# Designing a minibinder for a Bacteroidales histidine phosphatase family protein

How can a small helical protein fit a surface that mixes charged and greasy groups? This site, on a histidine phosphatase family protein from Bacteroidales, sets arginines and glutamates among leucines and aromatic rings, many of them on loops. Covering the nonpolar patches also strips water from nearby charges, which then need new partners.

The target sequence is: MTLYIVRHGQTKENVIRMLQGHMPGNLTELGKDQVRKTAEDLAKRNIRFKCIVSSDLKRAMDSAKIIADRLNLPVVPMTMLRERDWGTYTGTPLSEARDKFYKNGKWDFPLTEHPAETEDQILQRAKMAIAKLSELYPDDNIIVVTHGQFARNMFAANANCSYKEIESFANAEVRLLQK

The starting binder, 77 residues long, is: MLESRYSYAELARRFIRFYARRFGPKSGFFELDEELDEIAAILEAYSAGDLSLLREFDDEYRDAFDEFVREVEREAR

Backbone model:
Amino acid sequence: MTLYIVRHGQTKENVIRMLQGHMPGNLTELGKDQVRKTAEDLAKRNIRFKCIVSSDLKRAMDSAKIIADRLNLPVVPMTMLRERDWGTYTGTPLSEARDKFYKNGKWDFPLTEHPAETEDQILQRAKMAIAKLSELYPDDNIIVVTHGQFARNMFAANANCSYKEIESFANAEVRLLQK
Amino acid sequence: MLESRYSYAELARRFIRFYARRFGPKSGFFELDEELDEIAAILEAYSAGDLSLLREFDDEYRDAFDEFVREVEREAR
Repeated sequence: MTLYIVRHGQTKENVIRMLQGHMPGNLTELGKDQVRKTAEDLAKRNIRFKCIVSSDLKRAMDSAKIIADRLNLPVVPMTMLRERDWGTYTGTPLSEARDKFYKNGKWDFPLTEHPAETEDQILQRAKMAIAKLSELYPDDNIIVVTHGQFARNMFAANANCSYKEIESFANAEVRLLQK
Repeated sequence: MLESRYSYAELARRFIRFYARRFGPKSGFFELDEELDEIAAILEAYSAGDLSLLREFDDEYRDAFDEFVREVEREAR
């Protein structure tokens, strides 16, 4: 199984710099153009892709649809591919989050009644997603449309390392994950 | 105007590496993917002459940013 991991295109919510989590999100015109370029790159690789498996969040599904239209591929939604859930912190502007939660050179997100996913929880979900994709598509090339932090955790899970060793994804960036 | 062959996203990754070389990889700064998007926005604003986003950061960050930008401009020549 070979996974082509794609972060969704730029959203309006990326431009205003907030913790998005499970917000739907709306692609900008630049975001659509980013994904069109990624779709063209994928088409030029001369690879037989089985399908596109996408996070079911709007920003990811909209990106997957652009790729699907270019490559004539079906899109399969998968909730397990969602971004890190920010719980109560969802929609917090990054400047505010930094003022409150970045102290002494470290990010520290206190537990709340509706907590954000912990680093261990998102890593375990990434392991489960890779296992599920391996079960469904054992011998296939699959395009996976997901989100920045989840994508890093998929690579961390596959490499048995910390997500901190995986560089952040740019919008519409593609990376190859081979199991 | 900041002139470079790299996209703002690639420049943002390069700034993160530059910052880590000066202050160490264990700082925790830039752990969030939203921080990459923010640096890209700061670089884009800087290229348009807008320094307002940099005011949210301390002198250490601003000095590193200024040094990085000068390095990027030298490489573009």

Every structure and outcome described here is computed, by predicting the complex and evaluating its interface, and none is measured.

The binder meets the target mainly through its first two helices and the loop between them. Each variant is built on and compared with the template, meaning the best design so far.

## G28S, F29W and E34I

Q: What happens when the loop edits G28S and F29W are combined with E34I in the second helix?

A: The variant is a far poorer predicted binder, and the starting design remains the template. There, binder Gly28 grazes the target, Phe29 rests against target Tyr102 and hydrogen-bonds to it through its backbone, and Glu34 lies against target Leu19 and Leu94. The variant cannot be placed reliably on the target, so its contacts are unknown, and no single edit can be blamed.

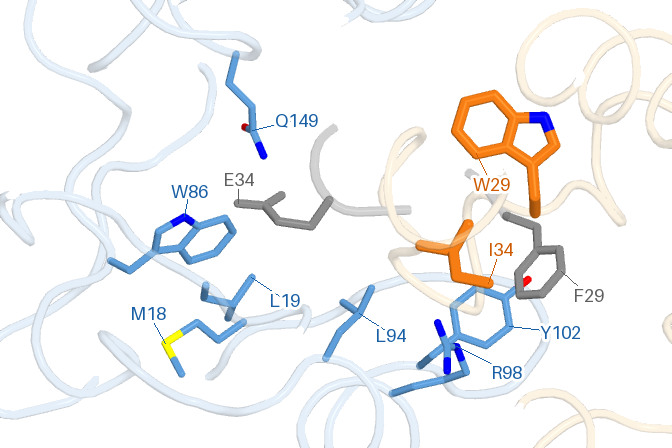
F29W and E34I are overlaid on the template's pose near target Leu19, Leu94 and Tyr102, with old side chains gray, new ones orange and target residues blue. Dashes in these pictures mark polar contacts in a single prediction; a bond that most other predictions lack is treated as absent in the text.

## L36F

Q: How does L36F, an aromatic ring in the second helix, fare?

A: It is strongly favored by the calculation and joins the template. Binder Leu36 touches target Ser168, whereas Phe36 also reaches Phe169. The larger, flat side chain plausibly fills space that leucine leaves open. Elsewhere, binder Ala9, Ser27 and Glu35 gain contacts with target Ala170, Tyr102 and Leu94, respectively. Binder Asp37 loses its hydrogen bond to target Asn14, and binder Glu56 its salt bridge to target Arg17.

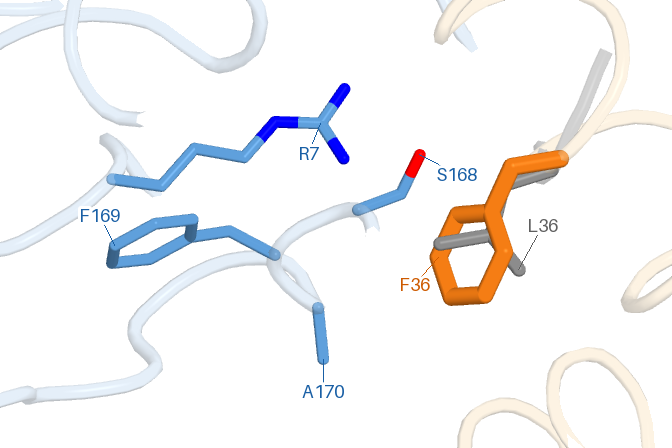
L36F is shown with target Arg7, Ser168, Phe169 and Ala170.

## E35D

Q: What does E35D do by shortening an acid in the second helix?

A: It is computed to be unfavorable, so Glu35 stays. The binder's glutamate lies against target Leu94 and Trp107 and hydrogen-bonds to the tryptophan. Aspartate, one carbon shorter, exchanges all this for a salt bridge with target Arg98. Contacts also shift in the binder's loop, but the likely lesson is that the new charge pair does not repay the lost packing.

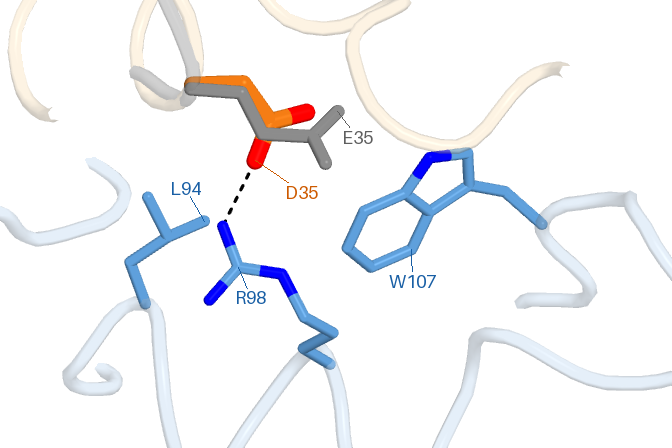
E35D appears beside target Leu94, Arg98 and Trp107.

## E34K

Q: What follows from reversing the neighboring charge with E34K?

A: The variant is much less likely to bind, by the model, and is set aside. Binder Glu34 sits against target Leu19 and Leu94, while the lysine variant has no trustworthy bound arrangement. Lysine also has a hydrocarbon stem to offer those leucines, so charge is the likelier problem, perhaps through repulsion from target Arg17 and Arg98.

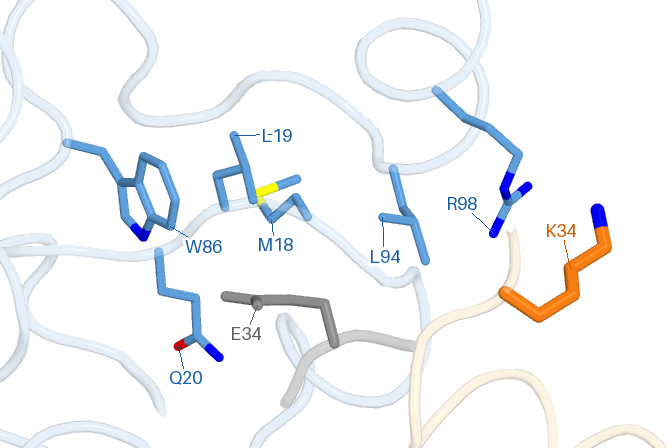
E34K is overlaid on the template's pose among target Met18, Leu19, Leu94 and Arg98.

## E34Y, F36W and E38L

Q: How does the second helix respond to E34Y, F36W and E38L together?

A: The calculation strongly disfavors the combination, and the template is unchanged. The variant finds no dependable position on the target. It replaces binder Glu34, enlarges the ring facing target Ser168 and Phe169, and removes the charge with which binder Glu38 pairs with target Arg17 and Arg98. Losing acids beside arginines could be costly, as could crowding, but the effects cannot be separated.

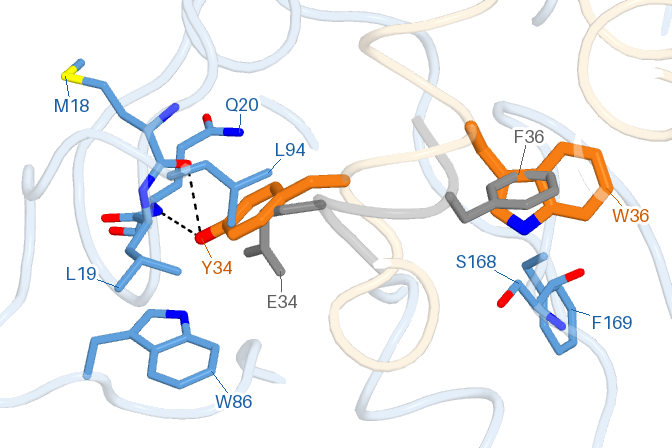
E34Y and F36W are drawn with target Leu19, Leu94, Ser168 and Phe169.

## G28R, D33E and E34Y

Q: What about G28R in the loop, with D33E and E34Y at the start of the second helix?

A: This is a much poorer predicted binder, and none of the edits is kept. In the template, binder Asp33 nestles against target Gly148 and Gln149, hydrogen-bonds to the Gln149 backbone and pairs with Arg152. A longer acid might disturb that fit. However, the variant's placement is too uncertain to inspect, and replacing binder Gly28 or Glu34 could also account for the result.

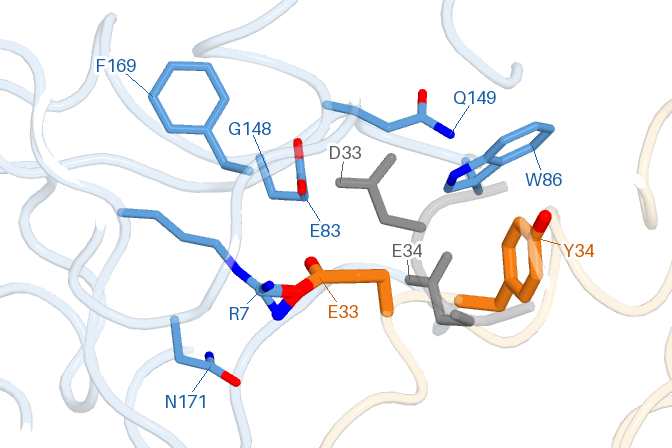
D33E and E34Y are shown with target Arg7, Trp86, Gly148 and Gln149.

## R17Y

Q: What is the effect of R17Y in the binder's first helix?

A: The edit is disfavored by the calculation and is dropped. Binder Arg17 forms a salt bridge with target Glu167, while tyrosine offers a hydrogen bond without the complementary charge. Binder Arg13 picks up a salt bridge to Glu167, but binder Phe29 and Phe36 lose their packing against target Tyr102 and Phe169. The cost may therefore be both local and spread across the interface.

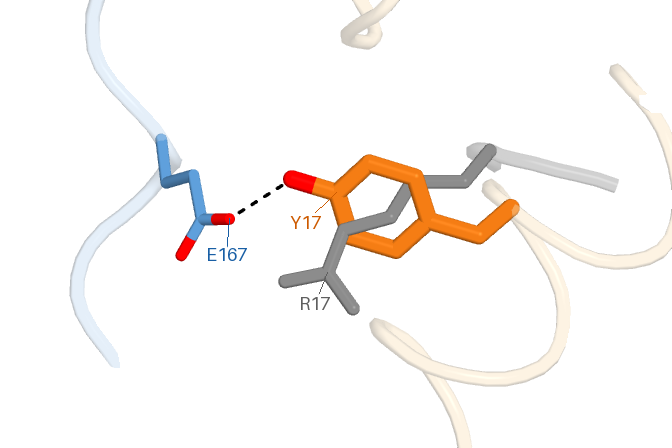
R17Y is shown facing target Glu167.

## A20R

Q: Further along that helix, what does A20R change?

A: It gives a better predicted binder, which becomes the template. Binder Ala20 has no consistent contact, and Arg20 only brushes target Lys164, which hardly explains the gain. The benefit may be indirect: the backbone of binder Gly28 now hydrogen-bonds to target Gly105 and Trp107, although binder Ser27 and Glu31 lose contacts with target Tyr102 and Trp107.

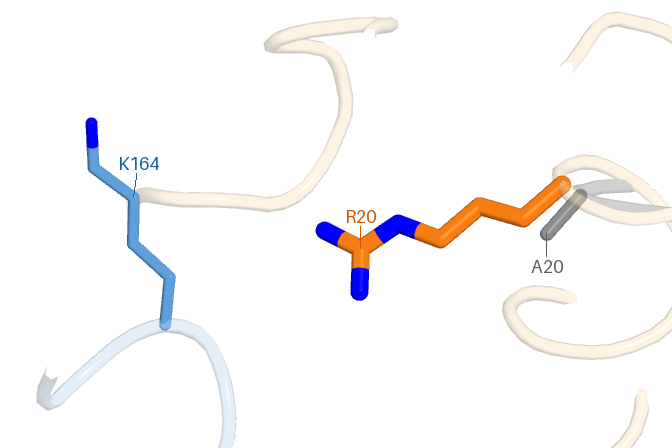
A20R appears next to target Lys164.

## E31D

Q: How does shortening a loop acid with E31D turn out?

A: Predicted binding is essentially unchanged, and the template keeps Glu31. Either acid lies against target Lys164 in a salt bridge, sits near the like charge of target Glu119, and hydrogen-bonds through its backbone to target Arg152. These contacts apparently tolerate a shorter side chain.

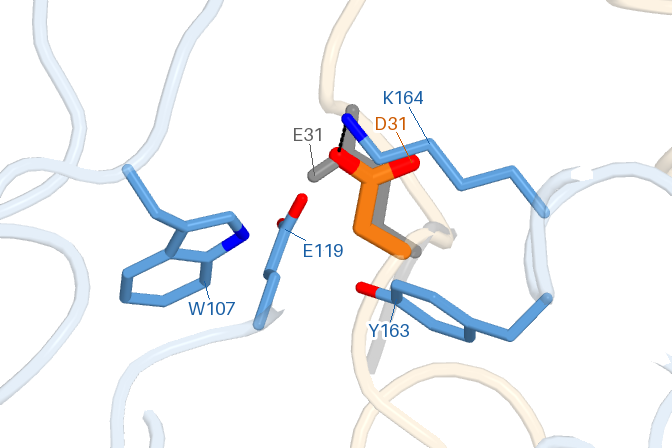
E31D is drawn with target Trp107, Glu119, Tyr163 and Lys164.

## E35V

Q: What does E35V, a small branched hydrocarbon in the second helix, do?

A: It is computed to be about neutral and is not carried forward. Binder Val35 keeps the contact with target Leu94 but gives up glutamate's packing and hydrogen bond with Trp107. Binder Phe29 takes up contacts with that tryptophan, which may compensate. Considered alongside E35D, this suggests that reaching Leu94 matters more here than carrying a charge.

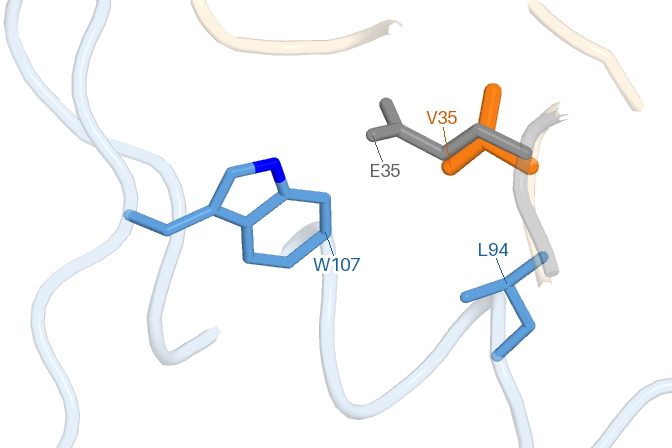
E35V is shown with target Leu94 and Trp107.

## E31W

Q: What happens when E31W puts a large ring in the loop?

A: The variant is about as likely to bind as the template, by the model, so Glu31 remains. Binder Trp31 preserves the backbone hydrogen bond to target Arg152 and still leans on Lys164. The salt bridge with Lys164 disappears, but so does the repulsion from target Glu119, and these changes may cancel.

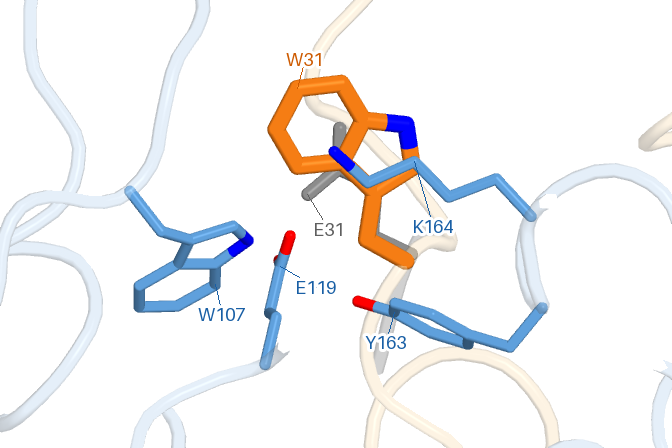
E31W appears among target Trp107, Glu119, Tyr163 and Lys164.

## S27N, G28W and D37E

Q: How do the loop edits S27N and G28W fare alongside D37E in the second helix?

A: Together they are computed to be favorable, and all three enter the template. Binder Asn27 loses serine's faint contacts, and Trp28 merely skims target Lys164, without glycine's backbone bonds to Gly105 and Trp107. Binder Glu37 keeps the salt bridge to target Arg7 and now also lies against target Arg17.

Elsewhere, binder Glu31 gains contacts with target Trp107 and Tyr163, while binder Glu38 loses its salt bridge to target Arg17 and binder Asp33 comes near the like charge of target Glu83. The longer reach of Glu37 is one possible explanation, but no edit is tested alone.

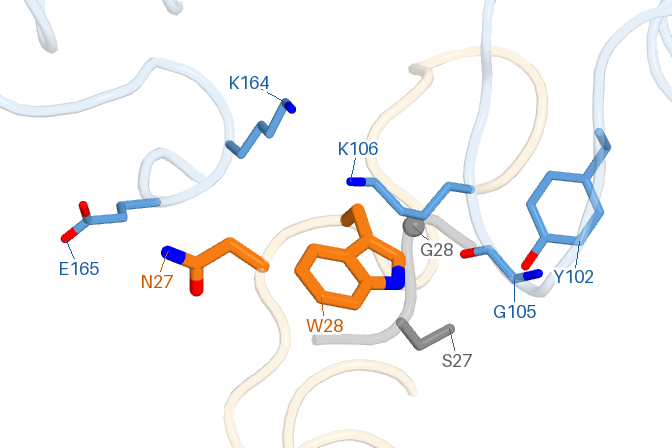
G28W and S27N are drawn with target Tyr102, Gly105 and Lys164.

## A41G

Q: What comes of removing a methyl group from the second helix with A41G?

A: The result is a poorer predicted binder, so Ala41 is retained. Both alanine and glycine make only glancing contact with target Arg17, but binder Glu37 no longer rests against that arginine in the variant. Glycine tends to destabilize helices and may loosen this stretch.

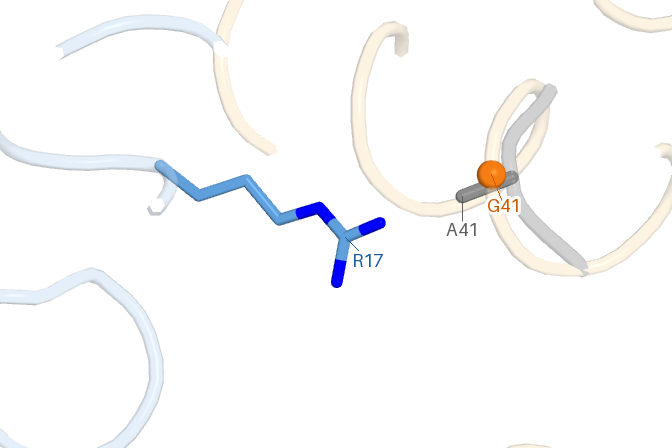
A41G is shown near target Arg17.

## E35F

Q: How does the second helix take an aromatic ring through E35F?

A: The edit is computed to be strongly unfavorable and is discarded. Binder Phe35 still touches target Leu94 and Trp107 and adds Arg98, but cannot make glutamate's hydrogen bond to Trp107. Valine lacks that bond too, with little consequence, so bulk is the more plausible cause. Consistent with a shifted fit, the binder's loop gains backbone bonds to target Tyr102 while binder Glu37 loses contact with target Arg17.

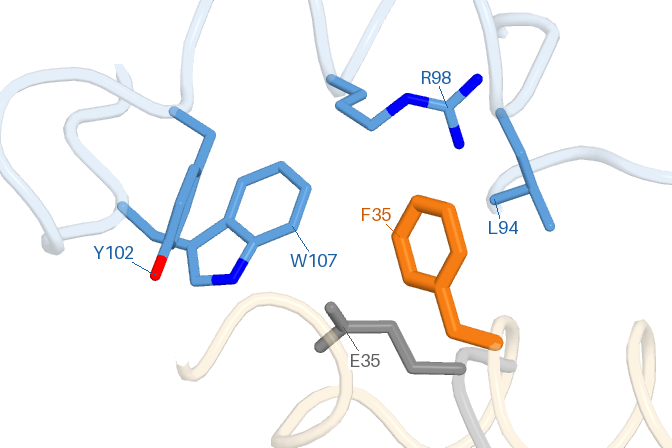
E35F appears with target Leu94, Arg98, Tyr102 and Trp107.

## E34Q

Q: What happens when E34Q turns a second-helix acid into an amide of similar size?

A: By the model, the variant is less likely to bind, and Glu34 stays. Binder Gln34 keeps the contacts with target Arg17, Leu19 and Leu94, and even adds packing against Met18 and a hydrogen bond to its backbone. The probable loss is negative charge near the target's arginines, which also fits the larger predicted penalty for lysine.

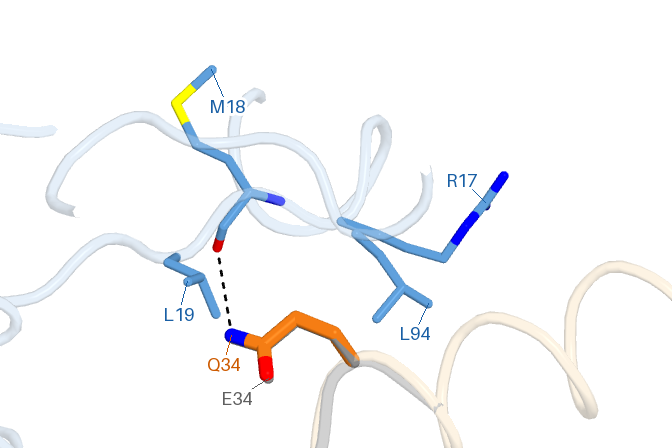
E34Q is drawn with target Arg17, Met18, Leu19 and Leu94.

## The final design

The best design carries A20R, S27N, G28W, F36 from the L36F edit, and D37E, and is a far better predicted binder than the start, with a confidently modelled interface.

Its sequence is: MLESRYSYAELARRFIRFYRRRFGPKNWFFELDEEFEEIAAILEAYSAGDLSLLREFDDEYRDAFDEFVREVEREAR

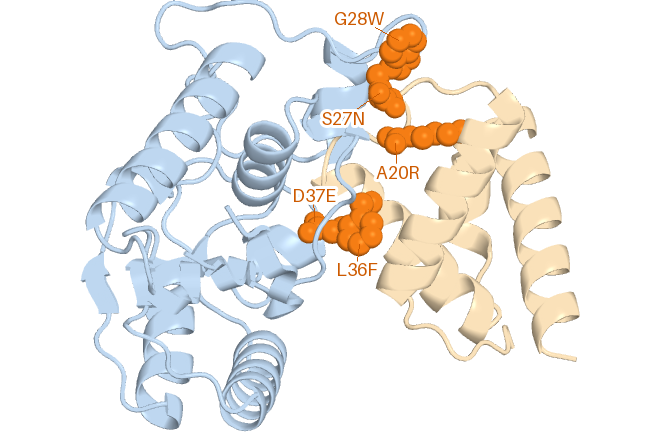
The whole final complex shows the target in pale blue and the binder in pale orange, with side chains that differ from the start as orange spheres.

## What this target wants from a binder

The predictions favor an acidic second helix with a well-placed aromatic ring. Binder Asp33, Glu37 and Glu38 pair with target Arg152, Arg7 and Arg98, respectively, and position 34 prefers glutamate. Phenylalanine at 36, against target Ser168 and Phe169, gives the clearest computed gain from a single edit. Position 35 suits a modest side chain that reaches target Leu94, such as glutamate or valine.

On the first helix, the predictions favor arginines: binder Arg13 and Arg17 pair with target Glu173 and Glu167, and Arg20 ends up hydrogen-bonded to the backbone of target Lys164. Loop position 31 is permissive, accepting either acid or tryptophan.

The calculation disfavors neutralizing or reversing the charge at binder position 34, aspartate or phenylalanine at 35, tyrosine at 17 and glycine at 41. Extra contacts do not ensure better predicted binding when a side chain's charge or size fits its surroundings poorly.